Designing a nanobody against a Saccharothrix anti-sigma factor antagonist

A glutamate on a strand, with charged helices and loops around it, marks the site explored here on the anti-sigma factor antagonist from Saccharothrix. The binder is a 125-residue nanobody. All structures and outcomes are computed predictions, with no experiment behind them.

Target sequence: MTALEPDLRTRVDVADGGRAVLLHVRGEVDQGAVERLDWAFTEAVGTATRVGARLLLVELGEVEYFASVGMTALLHAQERADRCGVELVVVAPARHLVTTLLAMTGLDTVIRVVHSADDALAEVDPGTPER

Starting nanobody: QVQLVESGGGSVQAGGSLRLSCAASGSILEFRNLGWFRQAPGKEREGVAALRRILGKTYYANSVKGRFTVSLDNAKNTVYLQMNSLKPEDTALYYCAASENWSKDLLLPSSWDYWGQGTQVTVSA

Co-folded model of the target and the binder:
Amino acid sequence: MTALEPDLRTRVDVADGGRAVLLHVRGEVDQGAVERLDWAFTEAVGTATRVGARLLLVELGEVEYFASVGMTALLHAQERADRCGVELVVVAPARHLVTTLLAMTGLDTVIRVVHSADDALAEVDPGTPER
Amino acid sequence: QVQLVESGGGSVQAGGSLRLSCAASGSILEFRNLGWFRQAPGKEREGVAALRRILGKTYYANSVKGRFTVSLDNAKNTVYLQMNSLKPEDTALYYCAASENWSKDLLLPSSWDYWGQGTQVTVSA
């Protein structure tokens, strides 16, 4: 990054015809960034509720550093999303630092992690007839 | 703590239908997954059907696909198992189950935190 770019950048997009919300996170998630990340989670869940989306994809594949406060923020965001009828799913490549960290701490037993947004988006479509 | 109570079991002839219900003592919104298992005499408990609560994706054992349907009624705080085209091989004690955590394989009993006491389904030839 250039010297003028913030350590953490976030963007909320509505996708899949309003059936999902994407929160893109880039940069470093440390103690100084966590308040901004919490705000972004709040905005993303609110957006999902407003448009009727039941899926929130948190794209973490461009995160360069992820402190324990980030894991706490993810858990709090998931609890909020759950109460609003929104499933939070983390998207990160299989060998990404966030993927590794969540696996090492066991948090991937609480938070769903996928390696492609398409895998989660397929579950939002009308029920699959598995007979 | 959390209690799951099944109902709707009974005896039916082959080809018949039954609908099982499972009511939770607490809010069903606390669970990520809801499902049904069964255990026939002398056999291991096996997964029958499961669903992920928020997105609604359903999963079925191969032996029941196309015949059984799992569903959820949030307003009634109840999960259902519609069983059609019943066979004698479906005879078993059926258990409702719930879990709070993410799990990739919902047909494994180890993926589930809470269990009901079971309701008997008997299918005569």
């Amino acid at each position: 990054m250039t010297a003028l770019e913030p350590d953490l950048r976030t963007r909320v997009d509505v996708a899949d015809g309003g059936r999902a919300v994407l929160l893109h996170v880039r940069g470093e998630v440390d103690q100084g960034a966590v308040e901004r990340l919490d705000w972004a989670f709040t905005e993303a869940v609110g957006t999902a509720t407003r448009v009727g989306a039941r899926l929130l994809l948190v794209e973490l594949g461009e995160v360069e550093y992820f402190a324990s406060v980030g894991m706490t923020a993810l858990l709090h965001a998931q609890e909020r999303a759950d109460r609003c009828g929104v499933e939070l799913v983390v998207v990160a490549p299989a060998r990404h630092l966030v993927t590794t960290l969540l696996a090492m701490t066991g948090l991937d037993t609480v938070i769903r992690v996928v390696h492609s947004a398409d895998d989660a988006l397929a579950e939002v479509d009308p029920g699959t007839p598995e007979r | 703590q959390v209690q799951l109570v099944e109902s709707g079991g009974g005896s039916v002839q082959a080809g018949g239908s039954l609908r099982l219900s499972c009511a939770a003592s607490g809010s069903i919104l606390e669970f990520r997954n809801l499902g049904w298992f069964r255990q026939a005499p002398g056999k291991e408990r096996e997964g029958v059907a499961a669903l992920r609560r928020i997105l609604g994706k359903t999963y079925y054992a191969n032996s029941v696909k196309g015949r059984f349907t799992v569903s959820l009624d949030n307003a009634k705080n109840t999960v259902y198992l519609q069983m059609n085209s019943l066979k004698p091989e479906d005879t078993a004690l059926y258990y409702c189950a719930a879990s709070e955590n993410w799990s990739k394989d919902l047909l494994l009993p180890s993926s589930w935190d809470y269990w009901g006491q079971g309701t008997q389904v008997t299918v005569s030839a």

Numbering runs sequentially along each chain, without an antibody scheme. In the starting model, the binder's Arg32 in CDR1 meets the target's Gln78 and Asp82. Its Ile54 and Leu55 in CDR2 lean on that target glutamate, Glu87, and its Trp102 in CDR3 lies against the target's Arg112. Each step is compared with the working design, meaning the best one so far.

1. Would Ile54Phe count as an affinity-maturing substitution? No, it erodes predicted affinity. The binder's Ile54 rests against the target's Asp82, Val86 and Glu87, while its backbone hydrogen bonds to target Arg54. The variant has no reliable bound model, but a rigid aromatic ring may be too bulky here.

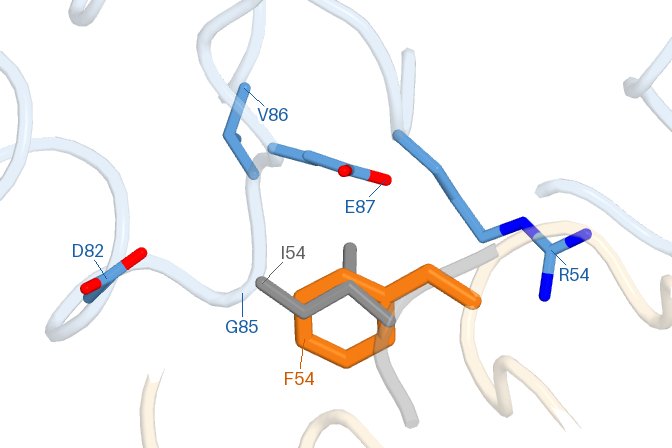
Ile54Phe near target Arg54, Asp82, Val86 and Glu87, with the old side chain gray, the new one orange and target residues blue. Only one of the repeated predictions is pictured each time, with dashes for its possible hydrogen bonds; the discussion ignores those that don't recur across predictions.

2. True or false: relative to the working design, Leu55Asn would favor binding? False; it is predicted to disfavor binding. The binder's leucine nestles against the target's Arg54, Leu55 and Glu87. The variant cannot be placed with confidence; polar asparagine is probably a poor partner for the target's leucine.

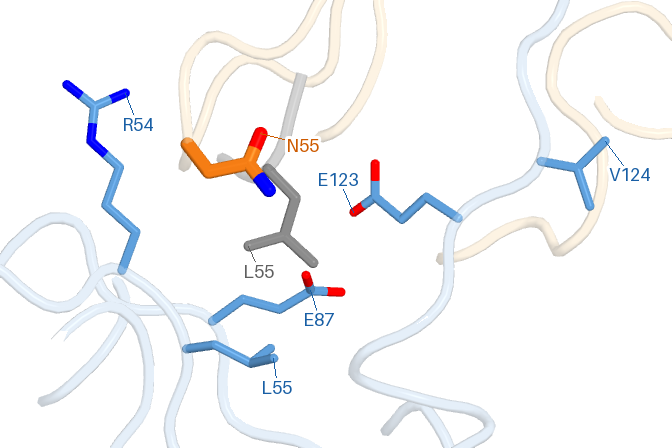
Leu55Asn beside target Arg54, Leu55 and Glu87.

3. Imagine the working design with only Leu55Pro changed: how would its affinity compare? Predicted affinity is lower. The same leucine contacts are at stake, and the new ones are uncertain. Proline has less reach and restricts the backbone, either of which could disturb CDR2.

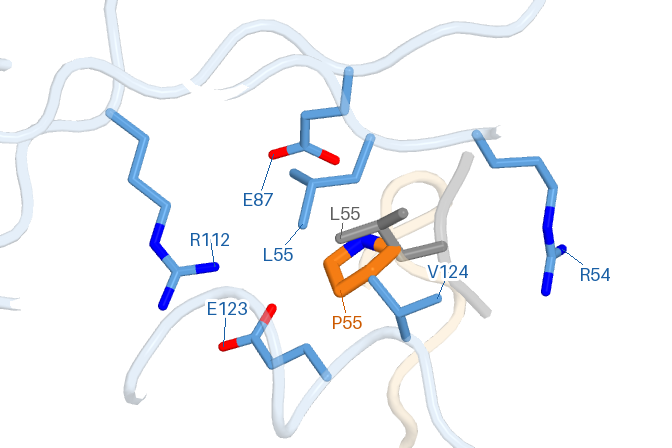
Leu55Pro laid onto the earlier design's pose, near target Arg54, Leu55 and Glu87.

4. Would Ile54Tyr together with Tyr59Ala mature affinity? No, the pair erodes modelled affinity. Tyrosine replaces the isoleucine lying against target Asp82, Val86 and Glu87, while alanine removes a CDR2 ring that only grazes target Glu123. No dependable pose emerges. The result fits a dislike of rings at binder position 54, though either substitution could be responsible.

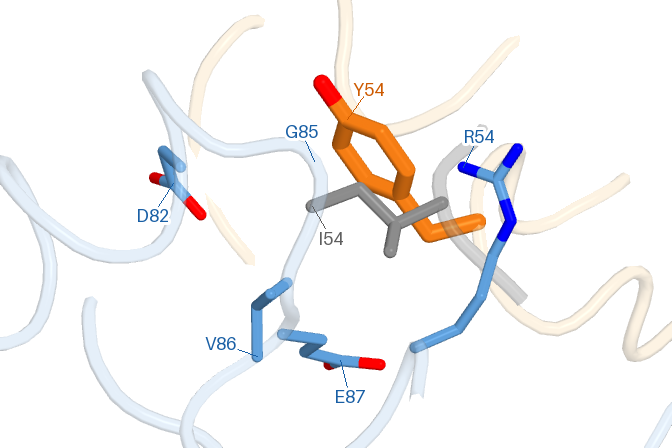
Ile54Tyr among target Arg54, Asp82, Val86 and Glu87.

5. True or false: Asn33Tyr with Asn101Arg would favor binding? True, by prediction. In CDR1, Asn33 has no steady contact, whereas Tyr33 brushes target Glu87. In CDR3, Asn101 skims target Thr109 and Val110, and Arg101 skims only Thr109. The clearer change is elsewhere: the binder's Arg52, in CDR2, gains a salt bridge to target Glu87. The benefit may therefore be indirect, and neither substitution can be credited alone. Both enter the working design.

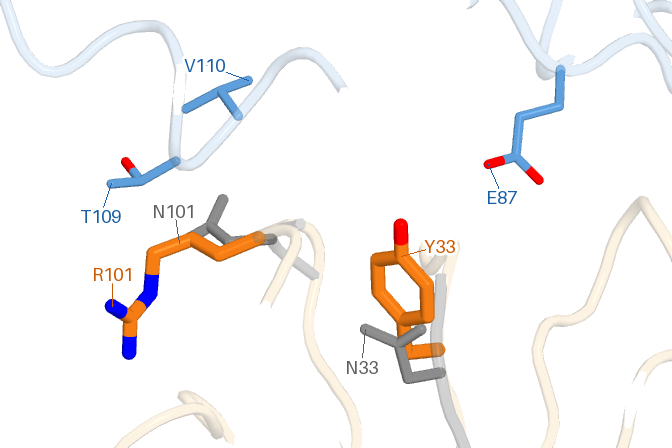
Asn33Tyr and Asn101Arg with target Glu87, Thr109 and Val110.

6. How would a version differing only by Arg32His and Arg52Lys compare? Its computed affinity is lower. The binder's Arg32 lies against and hydrogen bonds to target Gln78, and forms a salt bridge with Asp82. Its Arg52 pairs with target Glu87 and Glu123, despite the like charge of target Arg112 nearby. The variant's placement is uncertain. Histidine is shorter and mostly neutral, and lysine lacks arginine's broad hydrogen-bonding head, so either might weaken these pairings.

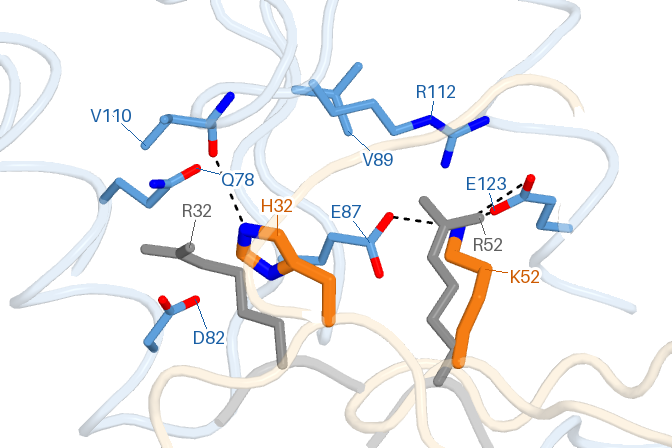
Arg32His and Arg52Lys with target Gln78, Asp82, Glu87 and Glu123.

7. Would Arg52Gln plus Leu55Tyr be an affinity-maturing change? No, predicted affinity falls sharply. Glutamine removes the charge facing target Glu87 and Glu123, and tyrosine puts a large ring where leucine meets target Arg54 and Leu55. Without a trustworthy pose, lost attraction and crowding both remain plausible.

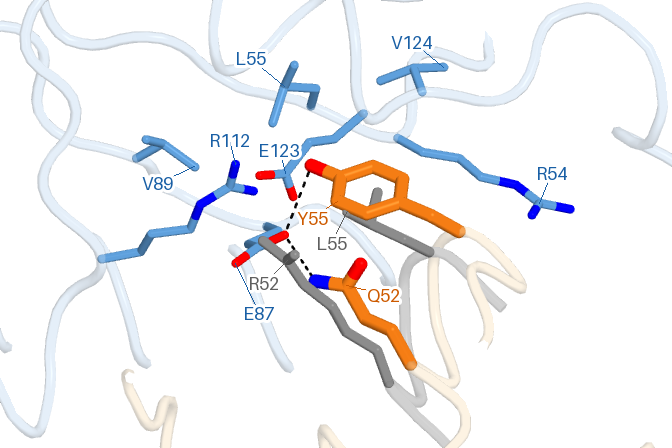
Arg52Gln and Leu55Tyr with target Arg54, Leu55, Glu87 and Glu123.

8. True or false: Arg52Asn alone would favor binding? False; it is predicted to disfavor binding strongly. Short, neutral asparagine cannot reproduce the salt bridges to target Glu87 and Glu123. Its own contacts are unresolved, but this isolated substitution suggests that the arginine carries much of the interface.

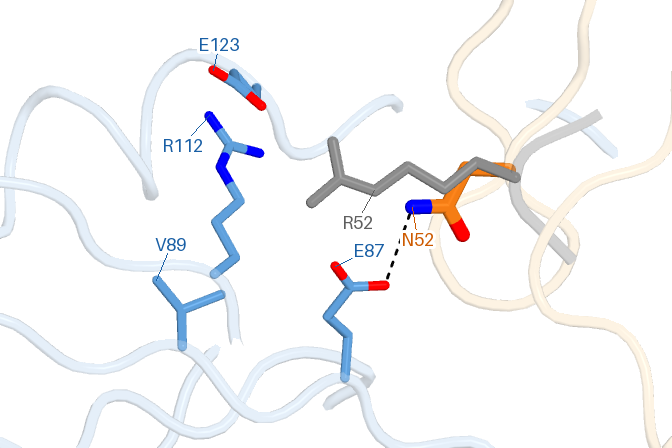
Arg52Asn near target Glu87, Val89, Arg112 and Glu123.

9. Suppose the working design takes Arg52Met and Glu100Tyr: where would its affinity stand? Lower, according to the prediction. In place of the salt bridges, Met52 makes only glancing contact with target Glu87, Arg112 and Glu123. Binder position 100, in CDR3, has no steady contact before or after. The binder's Arg32 gains a hydrogen bond to the backbone of target Val110 but stops resting on Gln78. A long, uncharged side chain seems not to replace Arg52, although Glu100Tyr may also contribute.

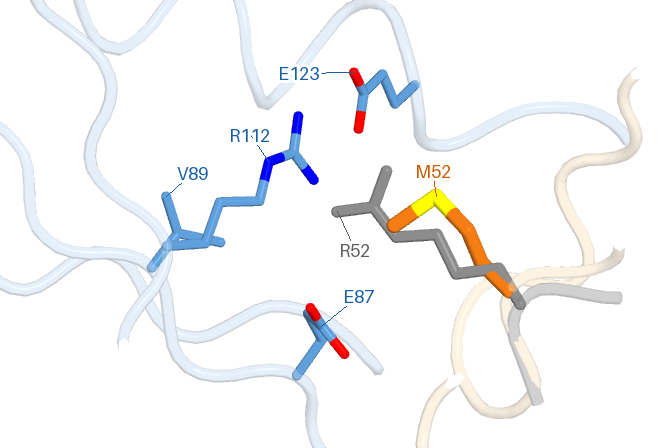
Arg52Met facing target Glu87, Val89, Arg112 and Glu123.

10. Would Trp102Tyr mature affinity? Yes, predicted affinity rises greatly. The binder's Trp102 lies against target Arg112 and shares a backbone-to-backbone hydrogen bond with Thr109. Tyr102 keeps these contacts, also settles against target Glu87, Val110 and Ile111, and hydrogen bonds to Glu87. The smaller ring probably fits more closely, with a hydroxyl suited to the carboxylate. Elsewhere, binder Arg52 now presses against target Glu123, and binder Leu55 gains a main-chain hydrogen bond with the backbone of target Asp125. Tyr102 joins the working design.

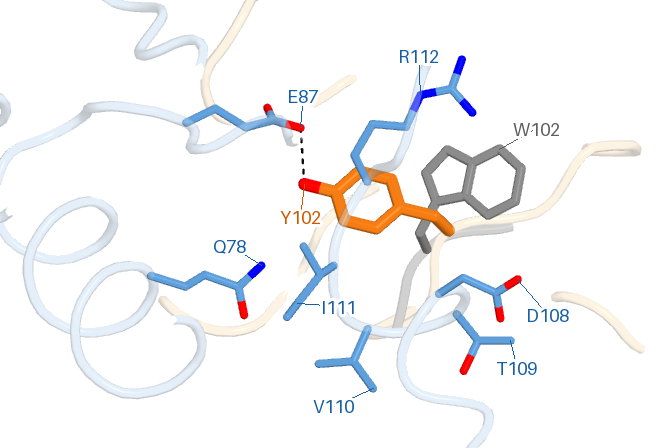
Trp102Tyr among target Glu87, Thr109, Val110, Ile111 and Arg112.

11. True or false: Glu30Asp with Lys57Ser would favor binding? False; modelled binding is much weaker. Binder position 30, in CDR1, has no lasting contact with either side chain. In CDR2, Lys57 hydrogen bonds to the backbone of target Ala122 and lies along Glu123, whereas Ser57 bonds to the Glu123 backbone instead. The packing of binder Arg52 on Glu123 and the bond from binder Leu55 to target Asp125 disappear, suggesting a loosened CDR2.

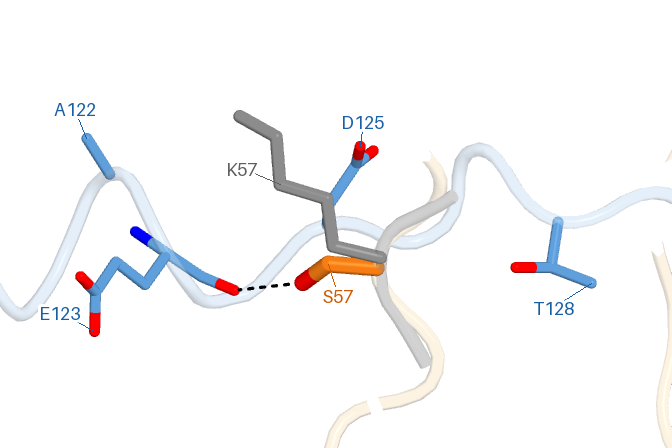
Lys57Ser beside target Ala122, Glu123 and Asp125.

12. Imagine Lys57Ser as the only difference: how would affinity compare? It is predicted to be lower than the working design's. Serine loses the bond to target Ala122 and merely brushes Glu123, and the same contacts of binder Arg52 and Leu55 vanish. Lysine's reach may help seat the loop. The milder loss implies that Glu30Asp adds harm in the previous step, which its contacts do not explain.

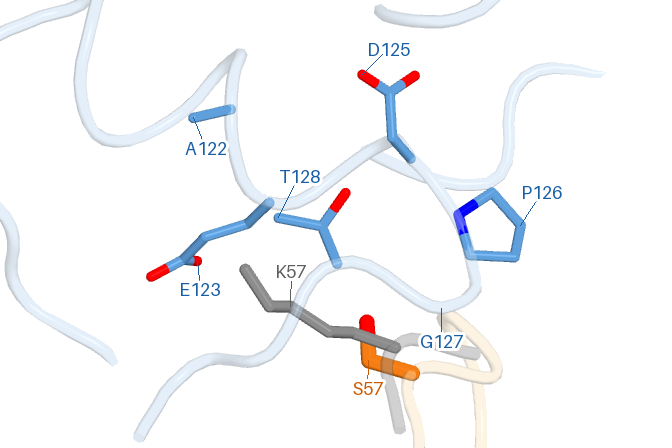
Lys57Ser with target Ala122, Glu123, Asp125 and Pro126.

13. Would combining Arg52Asn and Lys57Ser mature affinity? No, it severely erodes computed affinity. The binder gives up the arginine that pairs with target Glu87 and Glu123, and the lysine that reaches Ala122. No convincing bound arrangement appears, plausibly because CDR2 loses both length and positive charge opposite an acidic surface.

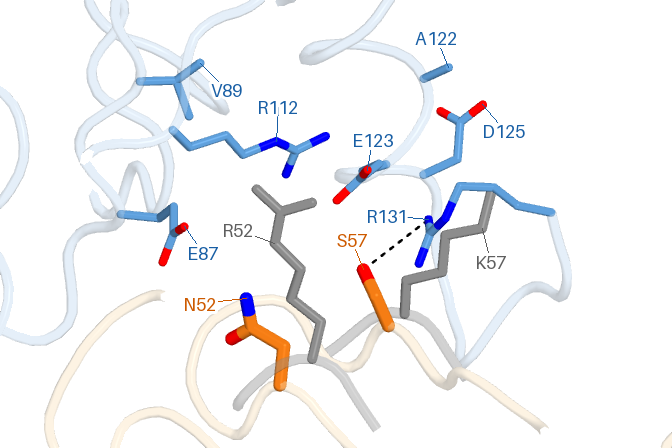
Arg52Asn and Lys57Ser with target Glu87, Arg112, Ala122 and Glu123.

14. True or false: Asp113Ser would favor binding? False; predicted binding is essentially unaffected. Neither aspartate nor serine at this CDR3 position engages the target steadily, which probably explains the indifference. The working design keeps Asp113.

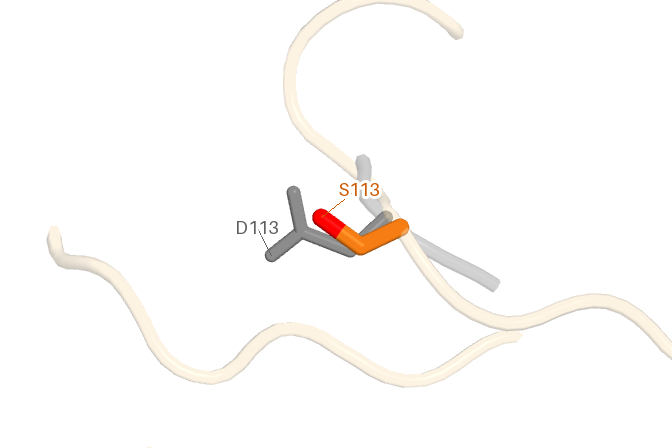
Asp113Ser, with no target residue close enough to be drawn.

15. How would the working design, now carrying Tyr102, fare with Arg52Asn alone? Its expected affinity is far lower. The substitution removes the side chain that pairs with target Glu87 and Glu123 and rests on the latter, and the variant's pose is unresolved. Tyr102 apparently cannot make up for the missing arginine.

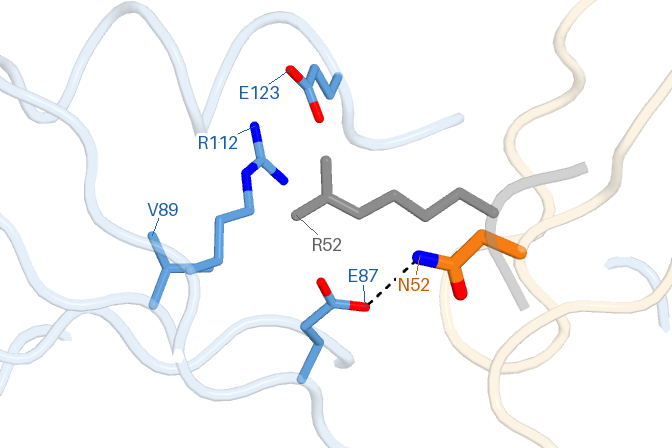
Arg52Asn opposite target Glu87, Val89, Arg112 and Glu123.

The best design overall comes from step 10 and carries Asn33Tyr, Asn101Arg and Trp102Tyr. It is predicted to bind far better than the start, with a confidently modelled interface.

Final sequence: QVQLVESGGGSVQAGGSLRLSCAASGSILEFRYLGWFRQAPGKEREGVAALRRILGKTYYANSVKGRFTVSLDNAKNTVYLQMNSLKPEDTALYYCAASERYSKDLLLPSSWDYWGQGTQVTVSA

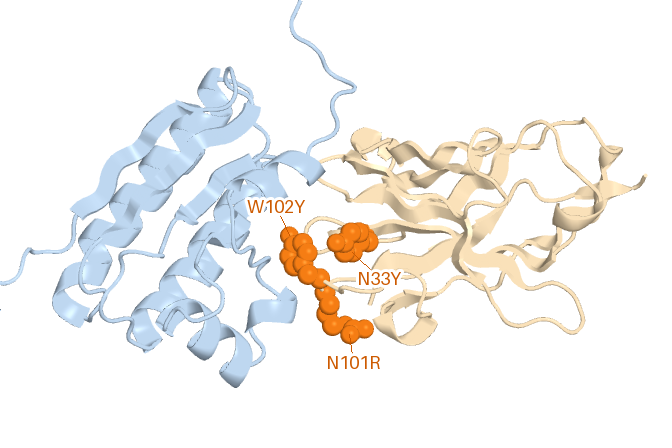
The whole final complex, with the target pale blue, the binder pale orange and side chains that differ from the start as orange spheres.

The predictions favor a binder that surrounds the target's Glu87. Arginine at binder position 52 supplies salt bridges to it and to target Glu123, while tyrosine at 102 offers a hydrogen bond and broader packing than tryptophan. Aliphatic side chains, isoleucine at 54 and leucine at 55, cover the neighboring strand surface. Long, positive side chains hold the flanks, with the binder's Lys57 reaching target Ala122 and Glu123, and its Arg32 meeting target Gln78 and Asp82, though Arg32 is never changed alone. The binder's Tyr33 and Arg101 are favored as a pair.

Above all, the predictions argue against replacing the binder's Arg52. They also disfavor an aromatic ring at 54, asparagine or proline at 55, and shortening Lys57 to serine, especially alongside Glu30Asp.